Substitutions in a nanobody against a phosphopantetheine-binding protein

The target was a phosphopantetheine-binding protein from Burkholderiaceae: MKAAIRTILSEVARLDVPVESLDDQADLYAAGLSSLATVHVMLAMENTLGIEIPDRLLTRQLFRSISSLAAAAEQIKQEQEAA

The starting binder was a nanobody (VHH) of 123 residues: EVQLVESGGGVVQPGGSLRLSCAASGFTLVFDLMYWYRQAAGIERELIASITVGGDTTYVDSVKGRFTISRDNSENTMYLQMNSLRAEDTGLYYCTAIYIPHSGPDFRILRYWGQGTLVTVSS

A model of the two together, with the target as the first chain:
Amino acid sequence: MKAAIRTILSEVARLDVPVESLDDQADLYAAGLSSLATVHVMLAMENTLGIEIPDRLLTRQLFRSISSLAAAAEQIKQEQEAA
Amino acid sequence: EVQLVESGGGVVQPGGSLRLSCAASGFTLVFDLMYWYRQAAGIERELIASITVGGDTTYVDSVKGRFTISRDNSENTMYLQMNSLRAEDTGLYYCTAIYIPHSGPDFRILRYWGQGTLVTVSS
Repeated sequence: MKAAIRTILSEVARLDVPVESLDDQADLYAAGLSSLATVHVMLAMENTLGIEIPDRLLTRQLFRSISSLAAAAEQIKQEQEAA
Repeated sequence: EVQLVESGGGVVQPGGSLRLSCAASGFTLVFDLMYWYRQAAGIERELIASITVGGDTTYVDSVKGRFTISRDNSENTMYLQMNSLRAEDTGLYYCTAIYIPHSGPDFRILRYWGQGTLVTVSS
């Protein structure tokens, strides 16, 4: 999951630093993630991972780190399989 | 209630043109991003074009130079001008819009969906 998230960020997030230089808990907003870029990341996650992120998770905290994105993606996949 | 309504779809010959419209109702603010999805039968939907409130646009490579996205912020309306249409452009075209409230650290991304308008390109 984290590897897929890193690929997505490198493609769409337009960060100020290379994604490879960030650890999993690094603050993506401090790394240059703009409000608009959060939408691009959301869309790329949905397309690449085959998920739809529920509205309750579309918050600022979702996009804080690679770990927060990966954890949410894993939770959403588990919920879709349980449905 | 916010609703997005697409129009302008139809049947056209290869090489033809169509102009899609997406009008918002029930919303009095300006969307931060508006964009089009396309979905052909048996294929996952594809984001093909987007436009920000500031007028910055993106396109998927397969439509660059043929499709032009635009918007009228005063009317909360988005357009997609589709020229030089090909059979592979056939599909259901969805309008989507995003509003990001700029108040406080606990804001939510608000996303609104249209129902889709069908475009068929056939000889």

Residues are numbered sequentially along each chain, not by an antibody scheme. The site was a largely helical surface, with hydrophobic side chains bordered by polar and charged ones. The starting nanobody engaged it mainly through CDR3, where I98, I100 and I109 gathered around target V39. Binder I109 also touched target F63 and shared a backbone hydrogen bond with target L58. In the same loop, F107 lay against target R60, R108 bonded to the backbone of target D55 and R56, and R111 formed a salt bridge with target E46. From CDR1, Y35 rested on target L43.

All structures and outcomes were computed rather than measured, with the effect of each substitution judged from how a model rated the predicted interface.

The first mutant combined T52D in CDR2 with I98V in CDR3 and was predicted to strengthen binding. The threonine had only grazed target L36, whereas the aspartate lay against target L36 and H40 and formed a hydrogen bond to the histidine, a natural partner for a carboxylate. The shorter valine kept the contact with target V39. Elsewhere, binder L33 reached target V39, binder L47 reached target N47, and binder F107 gained a backbone hydrogen bond with target R60, although binder R111 left target M42. This comparison could not divide the credit between the two substitutions, and both passed into the running best.

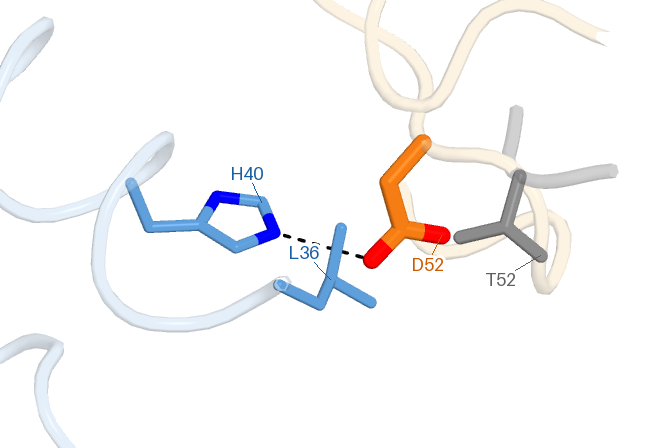
Binder T52D beside target L36 and H40, with the old side chain in gray, the new one in orange and target residues in blue. Only one of the repeated predictions is pictured each time, with dashes for its possible hydrogen bonds; some don't hold up in repeat predictions, and the text doesn't count them.

L29G, in CDR1, was predicted to boost binding. Neither the leucine nor the glycine made a lasting contact with the target, so the contacts did not explain the gain. Glycine may have let the loop adopt a more suitable shape. The substitution was kept.

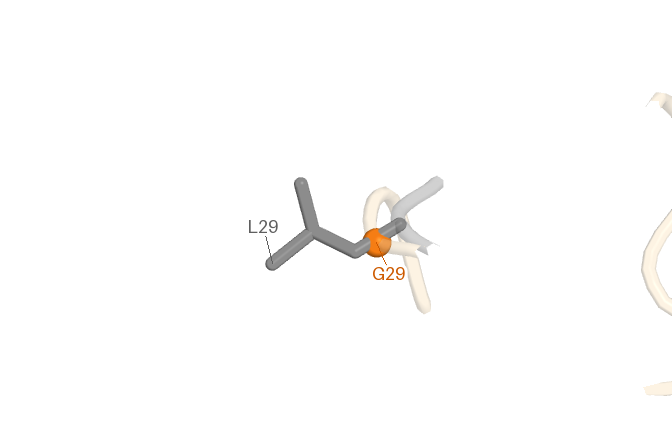
Binder L29G, with no target residue near enough to be drawn.

The next mutant carried D32T and Y35R, both in CDR1, and was predicted to weaken binding greatly. The threonine made fuller contact with target L36 than the aspartate had, and the arginine still lay on target L43. However, binder L47 lost target L43 and N47, and binder F107 lost target T38. A flexible, charged side chain was plausibly a poor replacement for an aromatic ring on a leucine, though the threonine could also have contributed. Neither substitution was retained.

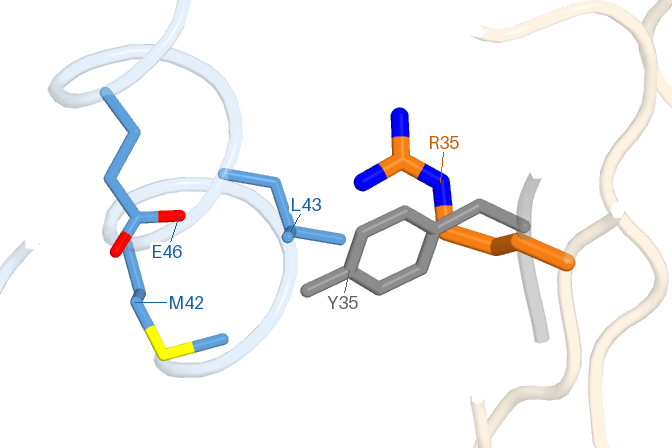
Binder Y35R with target M42, L43 and E46.

Together, I109Q and R111W in CDR3 were predicted to diminish binding sharply. In the running best, the isoleucine sat among target T38, L58 and F63, while the arginine paired with target E46 and bonded to the backbone of target I53. The mutant could not be placed reliably on the target, so its contacts were unknown. Putting an amide into a largely hydrophobic patch and removing the partner of a glutamate were both likely costs. The running best stood.

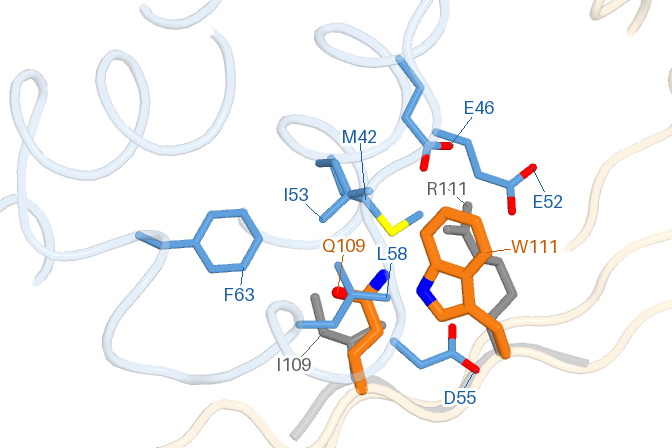
Binder I109Q and R111W, laid onto the earlier design's pose, with target M42, E46, I53, L58 and F63.

Pairing D32E in CDR1 with R108T in CDR3 left predicted binding about the same. The glutamate, like the aspartate before it, only brushed the target. The threonine gave up the arginine's hydrogen bond to the backbone of target D55 and lay loosely by target L58 and T59. That bond therefore seemed dispensable, unless the two substitutions had offset each other. The pair was not carried forward.

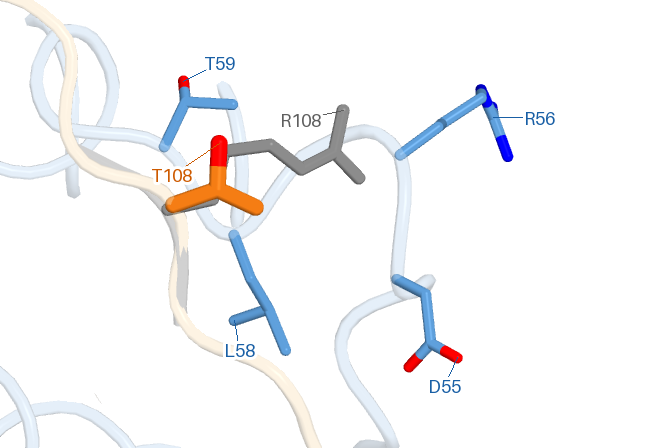
Binder R108T with target D55, R56, L58 and T59.

A mutant with D52T and T58D, both in CDR2, was predicted to weaken binding. Restoring threonine at binder position 52 removed the hydrogen bond to target H40 and left only glancing contact with that residue and target L36. Binder V53 also slipped off target L36, and binder W113 off target E52. Binder position 58 had no stable contact in either form, which made the loss of D52 the likelier cause without proving it. The mutant was set aside.

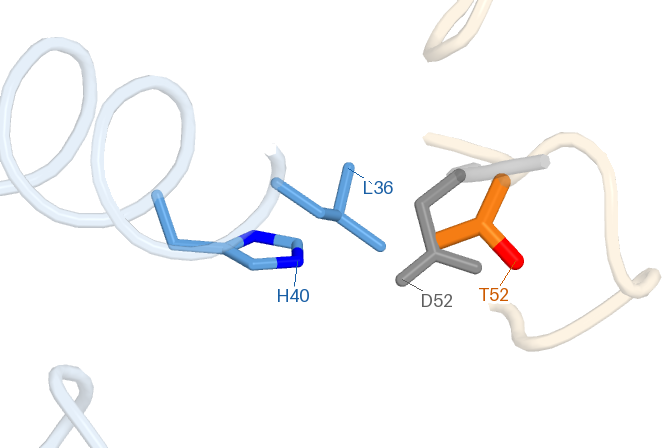
Binder D52T with target L36 and H40.

Y35G in CDR1 and R111K in CDR3 were jointly predicted to diminish binding by a wide margin. Glycine left nothing to replace the tyrosine ring on target L43. Lysine preserved the salt bridge with target E46 but not the hydrogen bond to the backbone of target I53, so it did only part of the arginine's work. Binder F107 and W113 lost target T38 and E52, respectively, and a new hydrogen bond from binder Y37 to target E46 did not make up the difference. Either substitution could have been responsible, and both were dropped.

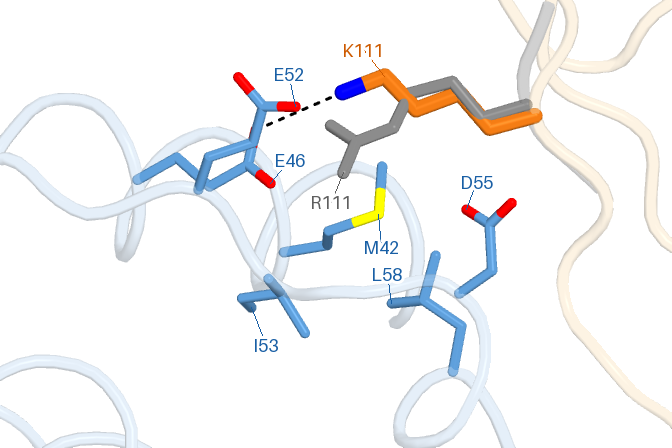
Binder R111K with target M42, E46, E52, I53, D55 and L58.

With V53I in CDR2, predicted binding was essentially unchanged. Valine and isoleucine both leaned on target L36, and the extra carbon found no new partner. The running best kept its valine.

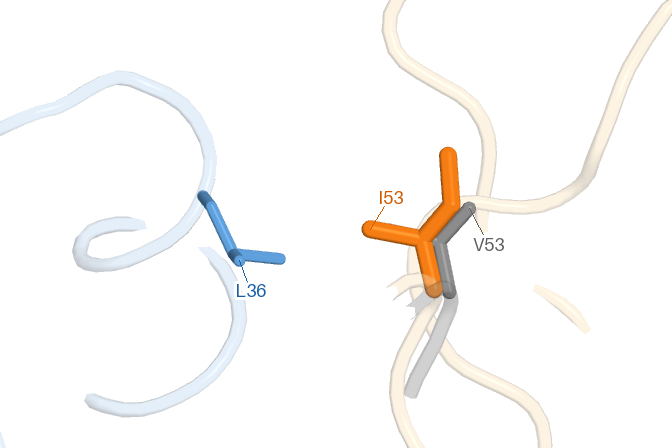
Binder V53I with target L36.

The combination of Y35D in CDR1 and S50R in CDR2 was predicted to weaken binding severely. The tyrosine had covered target L43, and the serine had just reached the same residue. No dependable arrangement of the complex emerged for the mutant, but placing charged groups beside a leucine, one of them on a much bulkier side chain than before, was probably unfavorable. The mutant was discarded. Arginine, glycine and aspartate at binder position 35 had now each accompanied a large loss, which pointed to the tyrosine even though it had not been changed alone.

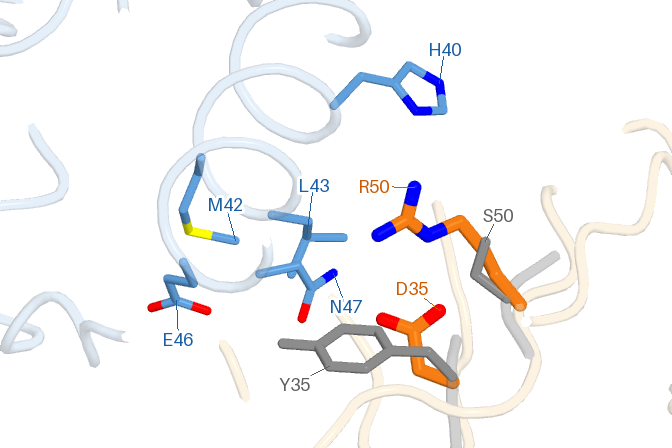
Binder Y35D and S50R with target H40, M42, L43, E46 and N47.

V98I and P101E, made together in CDR3, were predicted to boost binding. Isoleucine touched target V39 as valine had, and neither proline nor glutamate at binder position 101 held a contact with the target. The differences lay elsewhere: the backbone of binder P105 gained a hydrogen bond to target R60, and binder R111 returned to target M42, while binder V53 lost target L36 and binder R108 lost its bond to target D55. This suggested a small rearrangement of the loop, without showing which substitution had helped. The double mutant became the running best.

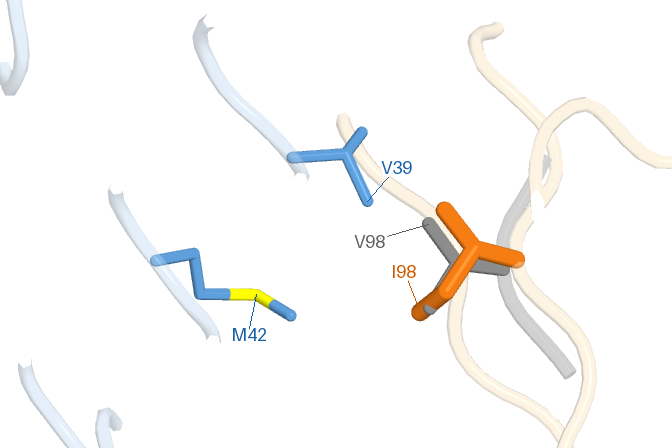
Binder V98I with target V39 and M42.

Introducing L33F in CDR1 with H102Y in CDR3 was predicted to diminish binding. The phenylalanine kept the leucine's contacts with target V39 and L43 and extended to target H40, and the tyrosine formed a hydrogen bond to target S35, which the histidine had scarcely reached. Binder D52, however, lost both its contact and its hydrogen bond with target H40. The larger ring at binder position 33 may have crowded that pair apart, an example of how new contacts can come at a neighbor's expense. The running best was unchanged.

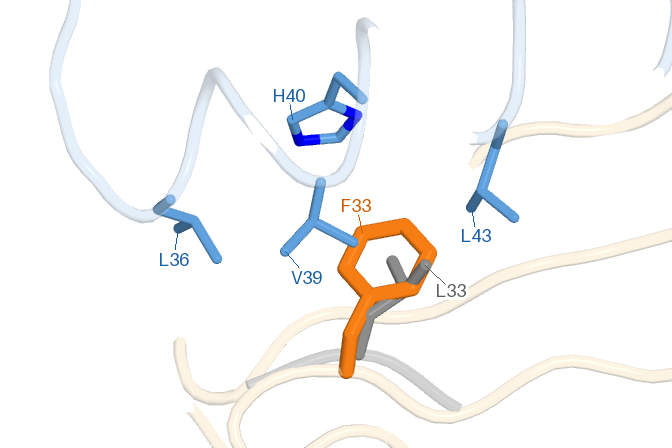
Binder L33F with target L36, V39, H40 and L43.

P105G, in CDR3, made no appreciable difference to predicted binding. The proline's backbone had been hydrogen-bonded to target R60, whereas the glycine only skimmed it. That bond apparently contributed little, and the proline stayed.

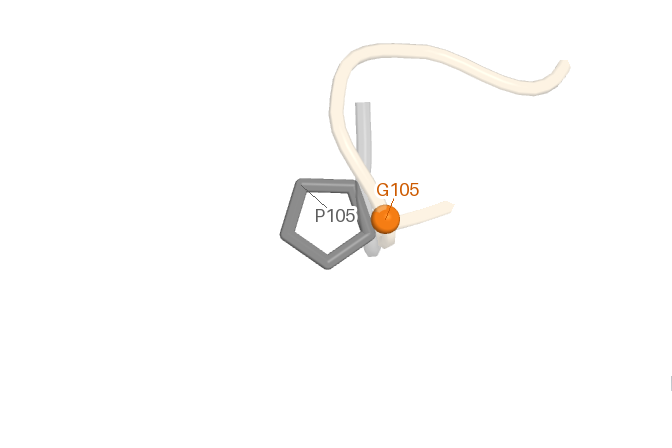
Binder P105G, with no target residue close enough to appear.

A mutant bearing L33S in CDR1 and F107Y in CDR3 was predicted to weaken binding markedly. The tyrosine retained the phenylalanine's contacts with target Y29, S35, T38 and R60 and added hydrogen bonds to target Y29 and T38. The serine, by contrast, lost target L43 and hardly reached target V39. Binder D52 again parted from target H40, and binder P105 lost its bond to target R60. Uncovering the hydrophobic patch seemed the likelier cause, although the tyrosine's own effect was not separated. Neither substitution was adopted.

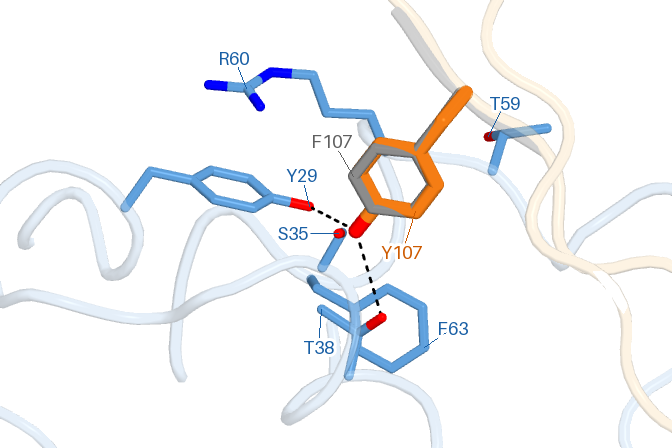
Binder F107Y with target Y29, S35, T38, T59, R60 and F63.

On its own, I98V in CDR3 was predicted to strengthen binding. Valine still touched target V39, while binder V53 regained target L36 and binder R108 settled on target T59. The bond from binder P105 to target R60 disappeared. The smaller side chain perhaps let the surrounding loops sit more comfortably, and this mutant became the running best. It differed only by P101E from the running best that had preceded the V98I and P101E pair, so that earlier gain could now be assigned to P101E, presumably acting through loop shape or charge.

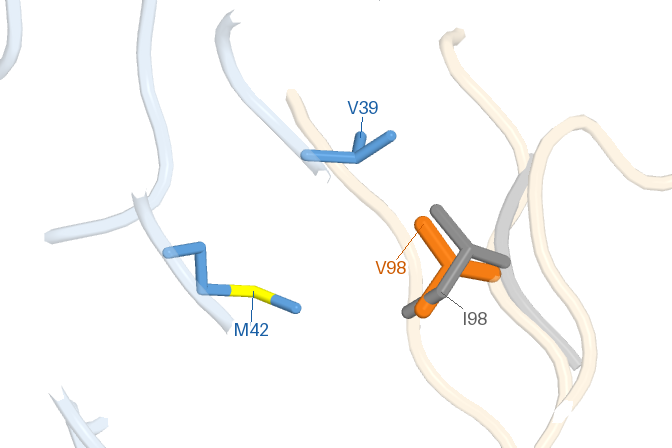
Binder I98V with target V39 and M42.

D52N, in CDR2, was predicted to diminish binding. Asparagine stayed against target L36 but neither touched nor bonded to target H40. Binder L47 and V53 also lost target N47 and L36, respectively. Because asparagine is nearly the same size as aspartate, this single substitution suggested that the carboxylate itself mattered, in agreement with the threonine mutant. The aspartate was retained.

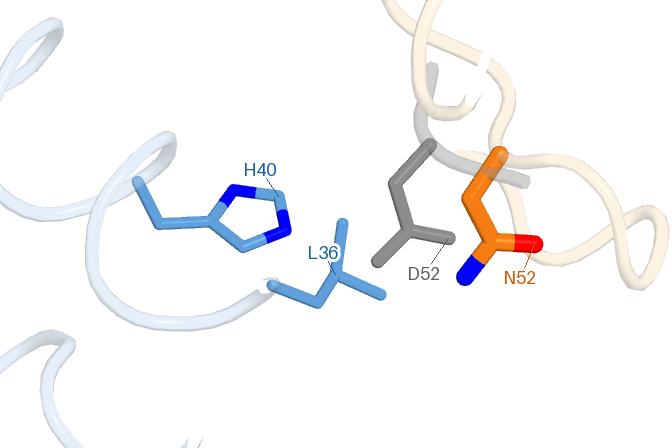
Binder D52N with target L36 and H40.

D106W, in CDR3, was predicted to leave binding much as it was. The tryptophan lay against target R60, which the aspartate had only approached. Aromatic rings often sit well on arginine, but here the added contact brought no evident benefit, and the substitution was not kept.

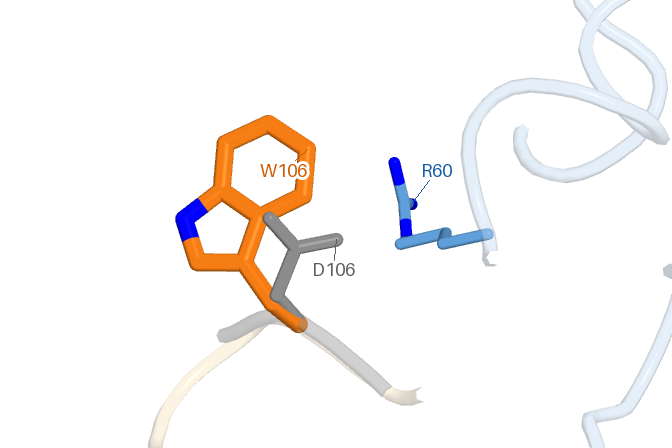
Binder D106W with target R60.

The best design overall carried L29G, T52D, I98V and P101E. Its interface was modelled with confidence, and it was predicted to bind far more strongly than the starting nanobody. Its sequence was: EVQLVESGGGVVQPGGSLRLSCAASGFTGVFDLMYWYRQAAGIERELIASIDVGGDTTYVDSVKGRFTISRDNSENTMYLQMNSLRAEDTGLYYCTAVYIEHSGPDFRILRYWGQGTLVTVSS

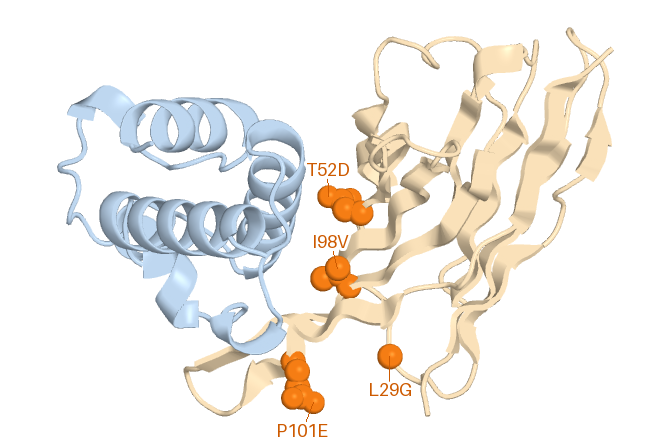
The whole final complex, with the target in pale blue, the binder in pale orange and the side chains that differ from the start as orange spheres.

For this target, the predictions favored a well-fitted hydrophobic cover over target V39 and L43, supplied by binder L33, Y35, L47, V98 and I100. Valine did better than isoleucine at binder position 98, and mutants with either a larger aromatic or a small polar residue at position 33 did worse. Binder F107 and I109 extended this cover toward target Y29, T38 and F63, while their backbones bonded to target R60 and L58. Around it, the favored polar partners were an aspartate at binder position 52 for target H40 and an arginine at binder position 111 for target E46 and the backbone of target I53. Away from direct contact, glycine at binder position 29 and glutamate at 101 were preferred.

The predictions argued against replacing binder Y35, putting polar residues at binder positions 33 or 109, exchanging binder R111, or disturbing the pairing of binder D52 with target H40, although only the last of these was tested by a single substitution. Binder positions 53, 105, 106 and probably 108 tolerated the substitutions tried without gaining from them. Added bulk or hydrogen bonds did not by themselves ensure stronger predicted binding, particularly when existing contacts were lost in exchange.